# Binder design notes: a greasy patch with a charged rim on a response regulator

The site poses a mixed chemical problem. Its middle is nonpolar and rewards side chains that shed water, while its rim carries both positive and negative charges and exposed backbone. A binder has to fill the middle without stranding charge there, and still answer the polar groups around it.

The target is a response regulator from an unclassified Brevundimonas, and the binder is a 66-residue minibinder. Response regulators are bacterial signalling proteins, typically switched by phosphorylation. Structures and outcomes here are both computed, not measured, so whether any of these designs really binds is unknown.

Target sequence: MASIVIVDDDPTVRLIATEMLRDCDHAIVEACDGDEALKLVRSMHIDLVVLDMLMPNKDGLETIIEIRNLRPSIRILAISSGGRTGADLLLRTAMAFGADATLAKPLRVDTFAGSVDRLLSIPARRMGAASTG

Starting binder sequence: MKIKYKKLSREEVEELIAELQPAVKDKLSPEEIKAFKKLVRILLANRDYSPEAIDELEEILEELEQ

Folding the sequences together gives this model.
Amino acid sequence: MASIVIVDDDPTVRLIATEMLRDCDHAIVEACDGDEALKLVRSMHIDLVVLDMLMPNKDGLETIIEIRNLRPSIRILAISSGGRTGADLLLRTAMAFGADATLAKPLRVDTFAGSVDRLLSIPARRMGAASTG
Amino acid sequence: MKIKYKKLSREEVEELIAELQPAVKDKLSPEEIKAFKKLVRILLANRDYSPEAIDELEEILEELEQ
């Protein structure tokens, strides 16, 4: 059971992503831009942020950087429209600045839900609560 | 809230430059241009790279700003 924020300015993408996770027993919260996402990160416990890299207000890169400064243990799955040179670079940029995984849009249910499950199964990054060896 | 940029390794920056160079030659959307300008400015704010990498980043920014 985890708290997940879906961040995308496209309400259709948010709806589709939420429906893909419907059977996964998670708490889903939506944000339409990076500013809304950061307000949620500040005000509640968030385990995973699904984050669109291209948004007209606060973009994904800015949002990743701020999340890593505020709550470095939150897992980040960056998404962007695939098939464009710029989209590949944005996803690589997300990884370089601290995203834990990336996916290209359009999202597919098995791949998206699987990535969410995988990220939530891995120990939190920065604080590594159980660093036994 | 004070924002600190993660410091990328020289290898990470070189990889991003290698991707940026062909990307800025393509047709970019306004959102992509904005995002790439942000990225390059963040990288240039931390100049702990080779002089060649800094020169390449500055050239990329000039192309994005035309």

On the target, Leu61, Ile65, Leu89, Leu90 and Phe97 supply most of the nonpolar surface. Asp59 and Glu62 bring negative charge, and Arg92 brings positive charge. The binder meets them with an N-terminal loop and two helices. In the starting model, binder Leu39 and Ile42 on helix 2 sit against Leu61 and Phe97, Phe36 covers Leu89 and Leu90, and Glu19 on helix 1 pairs with Arg92.

Each trial edits the best design so far, and its edits are kept only if the prediction improves.

## Trial 1: L16Q and L28A

Made together on the starting design, L16Q and L28A come out behind in the prediction. Binder Leu16, on helix 1, rests against target Arg92, while Leu28, in the loop between the helices, has no steady target contact. The variant has no dependable modelled placement, so its new contacts cannot be read. Both edits remove nonpolar bulk, which may be part of the loss, but the pair cannot be separated.

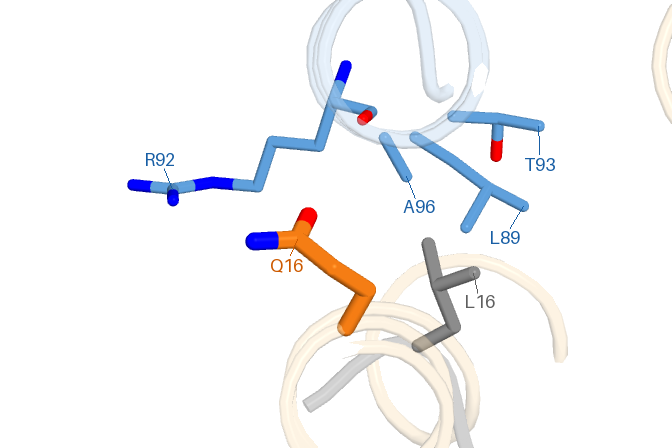
Close-up of L16Q, with the old side chain in gray, the new one in orange and target residues Leu89, Arg92, Thr93 and Ala96 in blue. The close-ups each come from a single predicted structure, whose polar contacts are dashed; the text goes by what most predictions agree on, which may be fewer bonds.

## Trial 2: D26G and E32P

With D26G and E32P, the binder is less likely to bind, by the model. Asp26, in the loop between the helices, hydrogen-bonds to target Thr85, and Glu32, on helix 2, lies against Leu54. Glycine has no side chain to replace the first contact, and proline is generally a poor fit inside a helix. Either could contribute, though the variant's placement is too uncertain to show how.

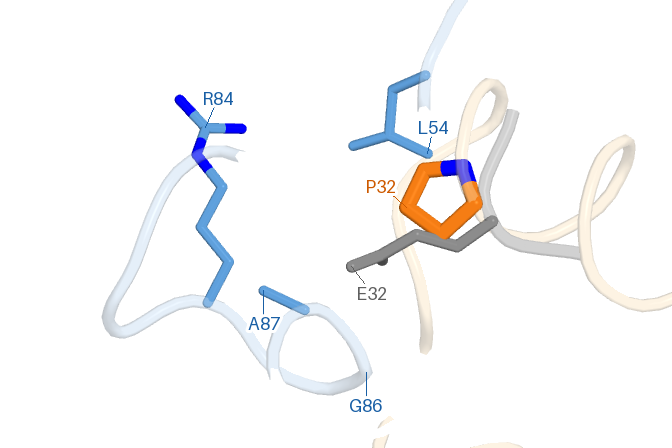
Close-up of E32P with target residues Leu54, Arg84, Gly86 and Ala87.

## Trial 3: M1I and L43Y

The edits M1I and L43Y bring a predicted loss. Met1 starts the binder's N-terminal loop and touches target Leu70; Leu43, on helix 2, has no steady partner on the target. Isoleucine keeps position 1 nonpolar, while tyrosine makes position 43 larger and more polar. The model gives no reliable position for the variant, and the earlier contacts do not explain the result.

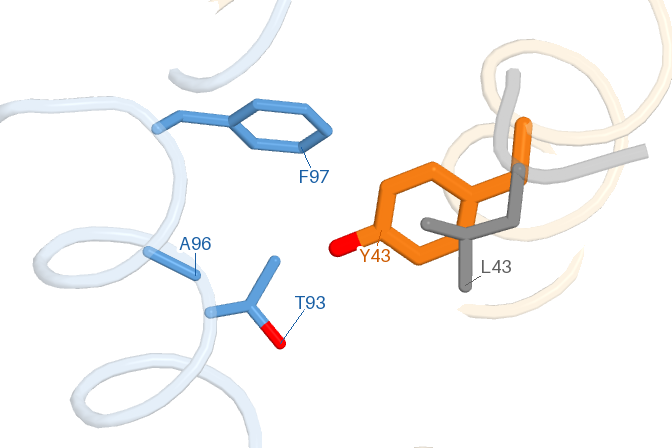
Close-up of L43Y with target residues Thr93, Ala96 and Phe97.

## Trial 4: Y5L and L39V

Y5L and L39V leave the prediction about level, so neither is carried forward. In the binder's first loop, Leu5 keeps the contact that Tyr5 makes with target Ile65. On helix 2, Val39 still reaches Leu61 and Thr93 but gives up Phe97. Nearby, binder Leu43 picks up Phe97 and Ile42 picks up Ile65. All these side chains are nonpolar or largely so, which may be why the exchange costs little.

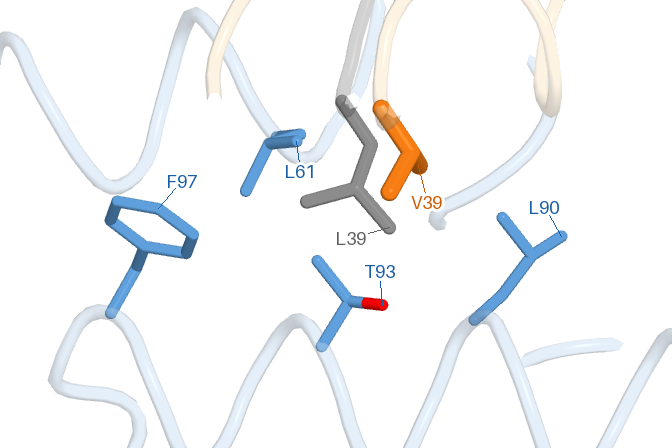
Close-up of L39V with target residues Leu61, Leu90, Thr93 and Phe97.

## Trial 5: E19Q, K27I, E32L and F36E

This group of four, E19Q, K27I, E32L and F36E, is predicted to destabilize the complex. Before the edits, Glu19 on helix 1 forms a salt bridge with target Arg92, and Phe36 on helix 2 covers Gly86, Leu89 and Leu90. Glu32 touches Leu54, and Lys27, in the connecting loop, touches nothing steadily. Glutamine gives up the charge facing Arg92, and F36E puts a charge against leucines; both are plausible costs. No dependable pose emerges, and four simultaneous edits cannot be ranked against each other.

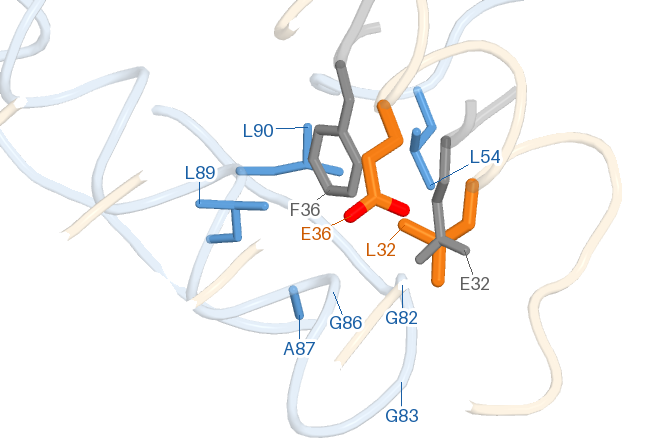
Close-up of E32L and F36E with target residues Leu54, Gly82, Gly83, Gly86, Ala87, Leu89 and Leu90.

## Trial 6: L28H and L39R

L28H and L39R fall behind the best design so far in the prediction. Leu28 lies in the connecting loop without a steady target contact. Leu39, on helix 2, is in the nonpolar middle, against target Leu61, Thr93 and Phe97. Arginine is longer and charged, so it probably suits that surface poorly. The variant's own contacts remain unresolved, and L28H may also matter.

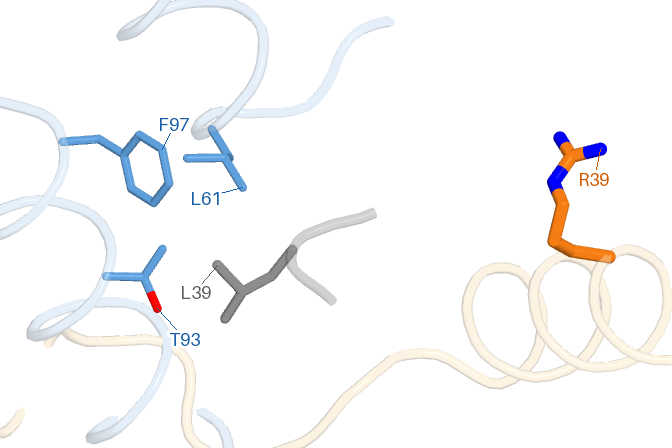
L39R laid onto the earlier design's pose, with target residues Leu61, Thr93 and Phe97.

## Trial 7: E12L and L20F

For E12L and L20F the result is another predicted loss. Both positions are on helix 1. Glu12 has no steady contact with the target, whereas Leu20 packs against target Leu89. Phenylalanine keeps position 20 nonpolar but is bulkier, so a tighter fit there is one possible difficulty. With no trustworthy placement for the variant, the trial does not show which edit is responsible.

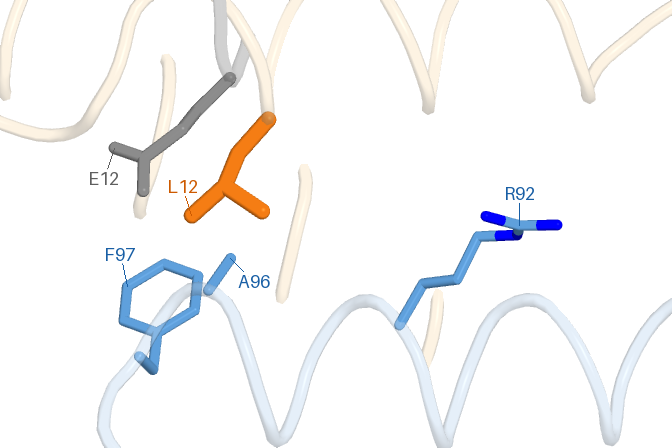
E12L laid onto the earlier design's pose, with target residues Arg92, Ala96 and Phe97.

## Trial 8: K6P and K34R

K6P and K34R come out ahead in the prediction, and both are carried forward. In the first loop, Lys6 packs on target Phe97 and its side chain hydrogen-bonds to the backbone of Ala96. Pro6 gives up that bond and lies against Ile65 and Phe97 instead. On helix 2, Lys34 loses a side-chain bond to the backbone of Pro56, and Arg34 makes only slight contact with Met55 and Pro56. The gain may owe something to proline's uncharged, nonpolar surface beside Ile65 and Phe97, but the two edits are not separated.

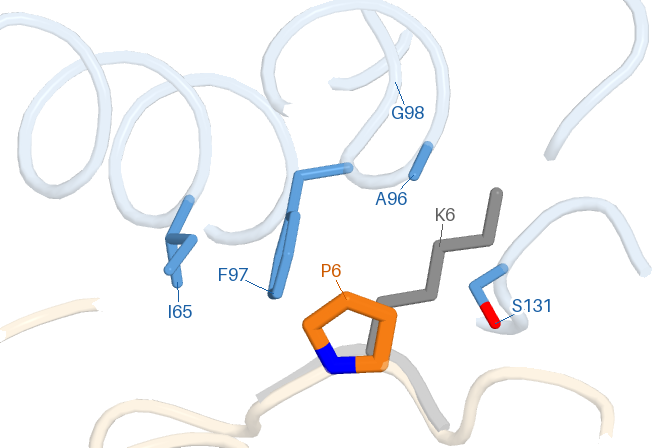
Close-up of K6P with target residues Ile65, Ala96, Phe97, Gly98 and Ser131.

## Trial 9: Y5F and L39Y

Y5F and L39Y make the binder less likely to bind, by the model. Phe5 keeps the loop's contact with target Ile65. On helix 2, Tyr39 touches Leu61, Leu90 and Thr93 but no longer Phe97, and Ile42 loses Phe97 too. Binder Leu16 also leaves Arg92. New contacts appear, including a hydrogen bond from Glu32 to the backbone of Ala87, yet they do not make up the difference. Tyrosine's extra size and polarity at position 39 may be a poor match for this surface.

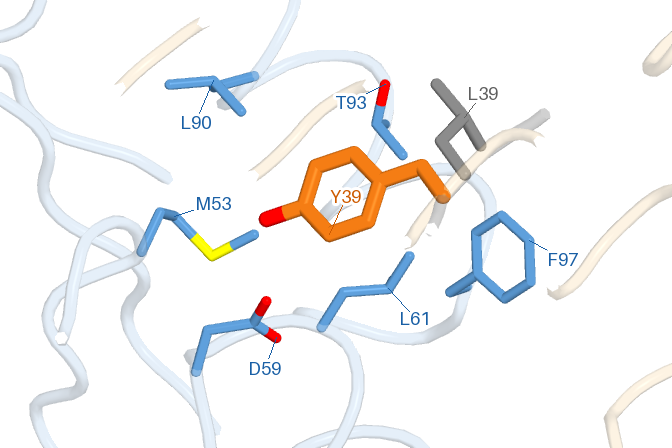
Close-up of L39Y with target residues Met53, Asp59, Leu61, Leu90, Thr93 and Phe97.

## Trial 10: M1S, A23L, K38T and I42V

The set M1S, A23L, K38T and I42V gives a large predicted gain, and all four edits are carried forward. Position 1 has no steady target contact before or after. On helix 1, Leu23 packs on target Thr85 and Gly86, where Ala23 made only light contact. On helix 2, Lys38 gives up a salt bridge with Glu62, while Thr38 hydrogen-bonds to Asp59 and also lies against Leu61 and Glu62. Val42 trades Leu61 for Ile65 and keeps Phe97. The larger nonpolar side chain at position 23 is one likely contributor, but the trial does not divide the credit.

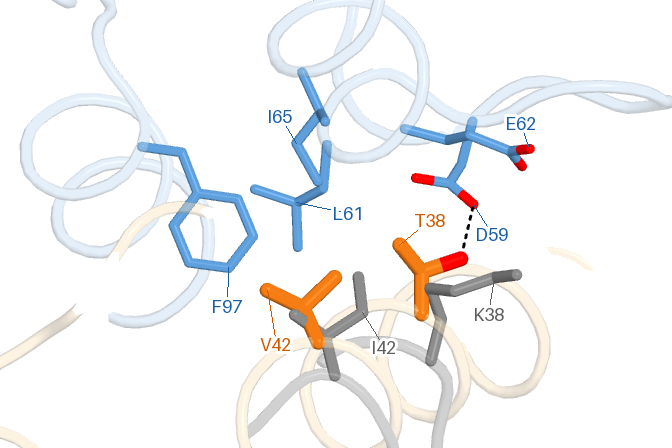
Close-up of K38T and I42V with target residues Asp59, Leu61, Glu62, Ile65 and Phe97.

## Trial 11: D26E and L39E

With D26E and L39E, the prediction drops far below the best design so far. Asp26, in the connecting loop, no longer has a steady target contact in that design. Leu39, on helix 2, packs against target Thr93 and Phe97. Glutamate would bring a negative charge to this largely nonpolar spot, a probable source of trouble. The variant has no settled pose to confirm it.

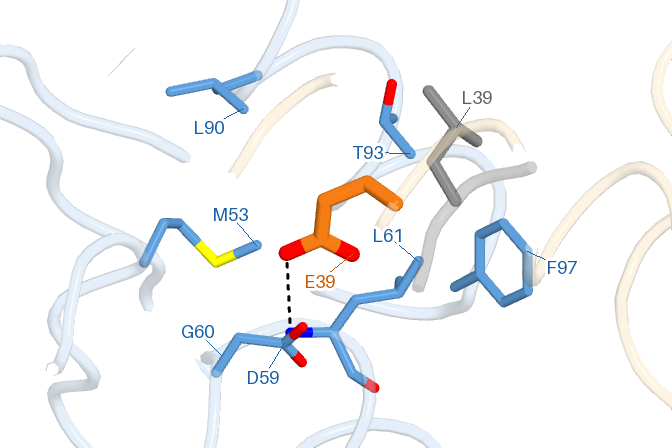
Close-up of L39E with target residues Met53, Asp59, Gly60, Leu61, Leu90, Thr93 and Phe97.

## Trial 12: R34N and T38N

R34N and T38N, both on helix 2, are predicted to destabilize the complex by a wide margin. Arg34 packs on target Pro56, Asn57 and Asp59; the shorter Asn34 only grazes Met55, Asn57 and Asp59. Asn38 hydrogen-bonds to both Asp59 and Glu62, one more partner than Thr38 has, but loses the contact with Leu61. The shorter reach at position 34 may weigh more than the added bond, though the edits were made together.

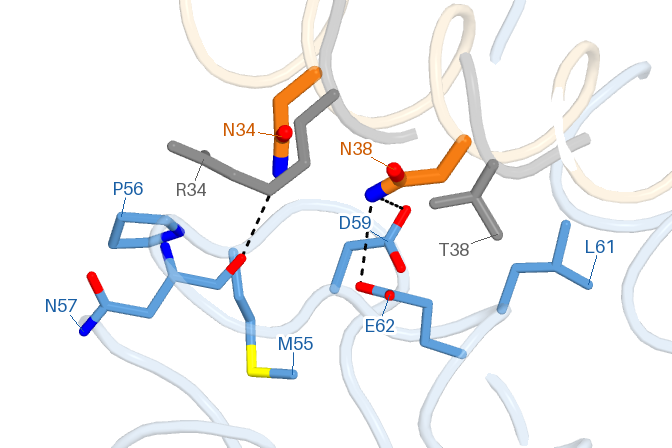
Close-up of R34N and T38N with target residues Met55, Pro56, Asn57, Asp59, Leu61 and Glu62.

## Trial 13: K4P and R34A

K4P and R34A produce a large predicted loss. In the first loop, the backbone of Lys4 hydrogen-bonds to target Asn69; Pro4 still touches Asn69, but without that bond. On helix 2, Ala34 keeps only a faint contact with Asp59. Around the loop, Tyr5 and Pro6 lose Ile65, and Leu8 loses Phe97. Alanine is too short to replace arginine's contacts, and proline restricts backbone hydrogen bonding, so both edits plausibly hurt.

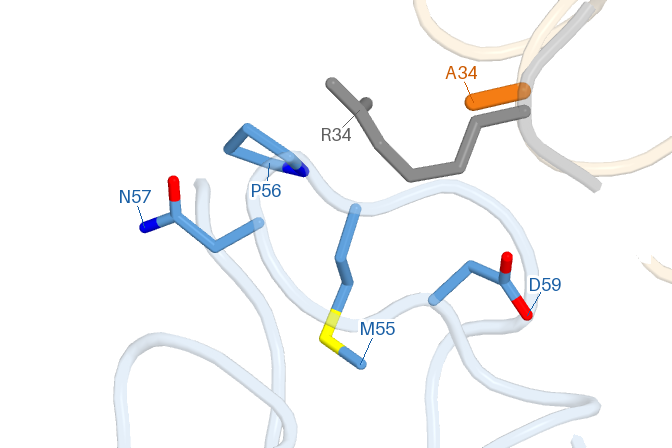
Close-up of R34A with target residues Met55, Pro56, Asn57 and Asp59.

## Trial 14: L16A and L39K

The pair L16A and L39K is much less likely to bind, by the model. Leu16, on helix 1, packs on target Leu89, and Leu39, on helix 2, packs on Thr93 and Phe97. One edit shrinks a nonpolar side chain and the other introduces a positive charge, so a loss of nonpolar packing is a reasonable inference. The model does not place the variant with any certainty.

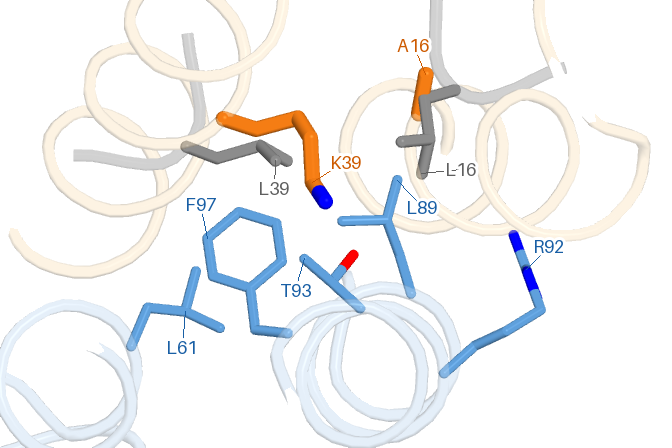
L39K and L16A laid onto the earlier design's pose, with target residues Leu61, Leu89, Arg92, Thr93 and Phe97.

## Trial 15: I3H and L39W

I3H and L39W fall far behind in the prediction. His3, in the first loop, has only a weak contact with target Asn69, where Ile3 packs firmly. On helix 2, Trp39 keeps Thr93 and Phe97 and adds Leu61. Elsewhere on that helix, Glu31 loses Met55, while Arg34 and Ala35 lose Asp59. Tryptophan's bulk may disturb these neighbors, since its own contacts look ample.

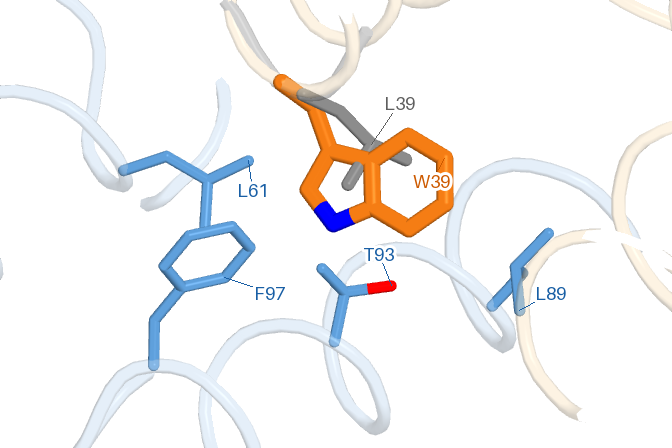
Close-up of L39W with target residues Leu61, Leu89, Thr93 and Phe97.

## Trial 16: I3V and A35K

I3V and A35K bring a large predicted loss. Ile3 packs on target Asn69 from the first loop, and valine is a slightly smaller nonpolar replacement. Ala35, on helix 2, lies against Asp59 and Leu90. Lysine could in principle attract Asp59, but it is much larger than alanine and may not fit so close to the target. The variant's pose is too uncertain to test that.

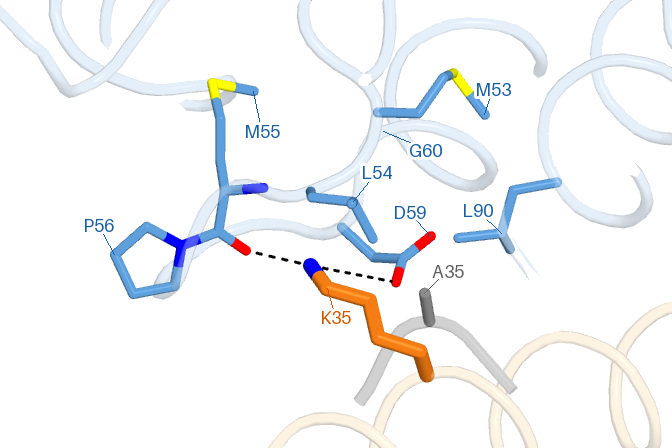
Close-up of A35K with target residues Met53, Leu54, Met55, Pro56, Asp59, Gly60 and Leu90.

## Trial 17: I3T and L39F

I3T and L39F leave the design far less likely to bind, by the model. Thr3 makes slight contact with target Ile65 and Asn69 in place of Ile3's firmer packing on Asn69. Phe39, on helix 2, holds Thr93 and Phe97 and gains Leu61. Arg34 gains a side-chain hydrogen bond to the backbone of Pro56, yet it and Ala35 lose Asp59, and Glu31 loses Met55. The larger aromatic ring may be hard to accommodate, although I3T could share the blame.

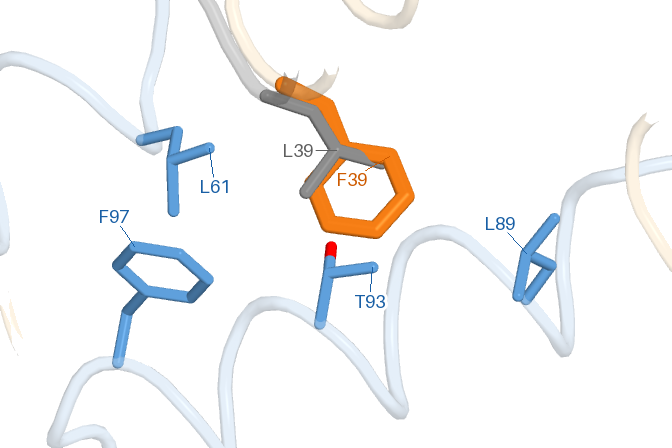
Close-up of L39F with target residues Leu61, Leu89, Thr93 and Phe97.

## Trial 18: E12L and L39I

E12L and L39I are predicted to stabilize the complex, and both are carried forward. On helix 1, Leu12 makes light contact with target Arg92 and Ala96, where Glu12 had no steady partner. On helix 2, Ile39 packs on Leu61 and Thr93, gaining the first and giving up Phe97. Glu15 now forms a salt bridge with Arg92, while Ala35 loses Leu90. Ile39 stays nonpolar without adding an aromatic ring, which may suit this spot, but the gain belongs to the pair.

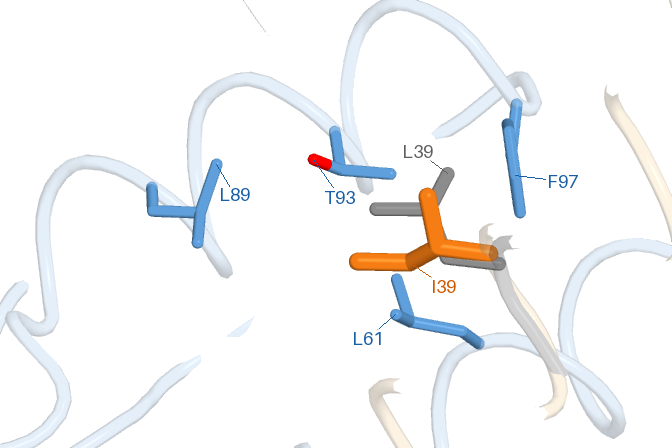
Close-up of L39I with target residues Leu61, Leu89, Thr93 and Phe97.

## The overall best design

The overall best is the design from trial 18. It carries M1S, K6P, E12L, A23L, K34R, K38T, L39I and I42V, and its predicted gain over the starting design is large.

Final binder sequence: SKIKYPKLSRELVEELIAELQPLVKDKLSPEEIRAFKTIVRVLLANRDYSPEAIDELEEILEELEQ

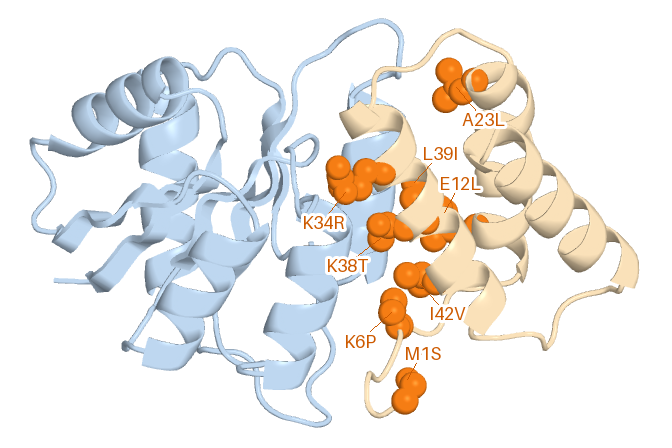
The whole final complex, with the target in pale blue, the binder in pale orange and the side chains that differ from the start as orange spheres.

## What this target wants from a binder

The predictions favor a nonpolar center on helix 2. Position 39 should be aliphatic and moderate in size: isoleucine is in the best design, leucine serves before it, and valine comes out level. Arginine, lysine, glutamate, tyrosine, tryptophan and phenylalanine all appear in losing trials there, always beside another edit. Phe36 covers target Leu89 and Leu90, and Val42 meets Ile65 and Phe97. A charge at position 36 is best avoided, with the caution that F36E was tried only within a group.

Around that center, the predictions favor polar side chains that can also pack. Thr38 bonds to Asp59 while touching Leu61 and Glu62. Arg34 reaches the loop at Asn57, Lys58 and Asp59, and shorter replacements lose much of that contact. Ala35 lies close to Asp59, where a bulky lysine looks risky.

On helix 1, Glu15 and Glu19 answer the positive charge of Arg92, while Leu20 and Leu23 supply nonpolar contact with Leu89 and Thr85. In the first loop, Ile3 packs on Asn69, Lys4 bonds to it through its backbone, and Pro6 and Leu8 face Phe97. Histidine, valine and threonine at position 3, and proline at position 4, all occur in losing trials, so these residues are sensible ones to keep.

Contact counts alone are a poor guide: several variants gain contacts and still fall behind. Since every trial combines edits, the advice for any single position remains provisional.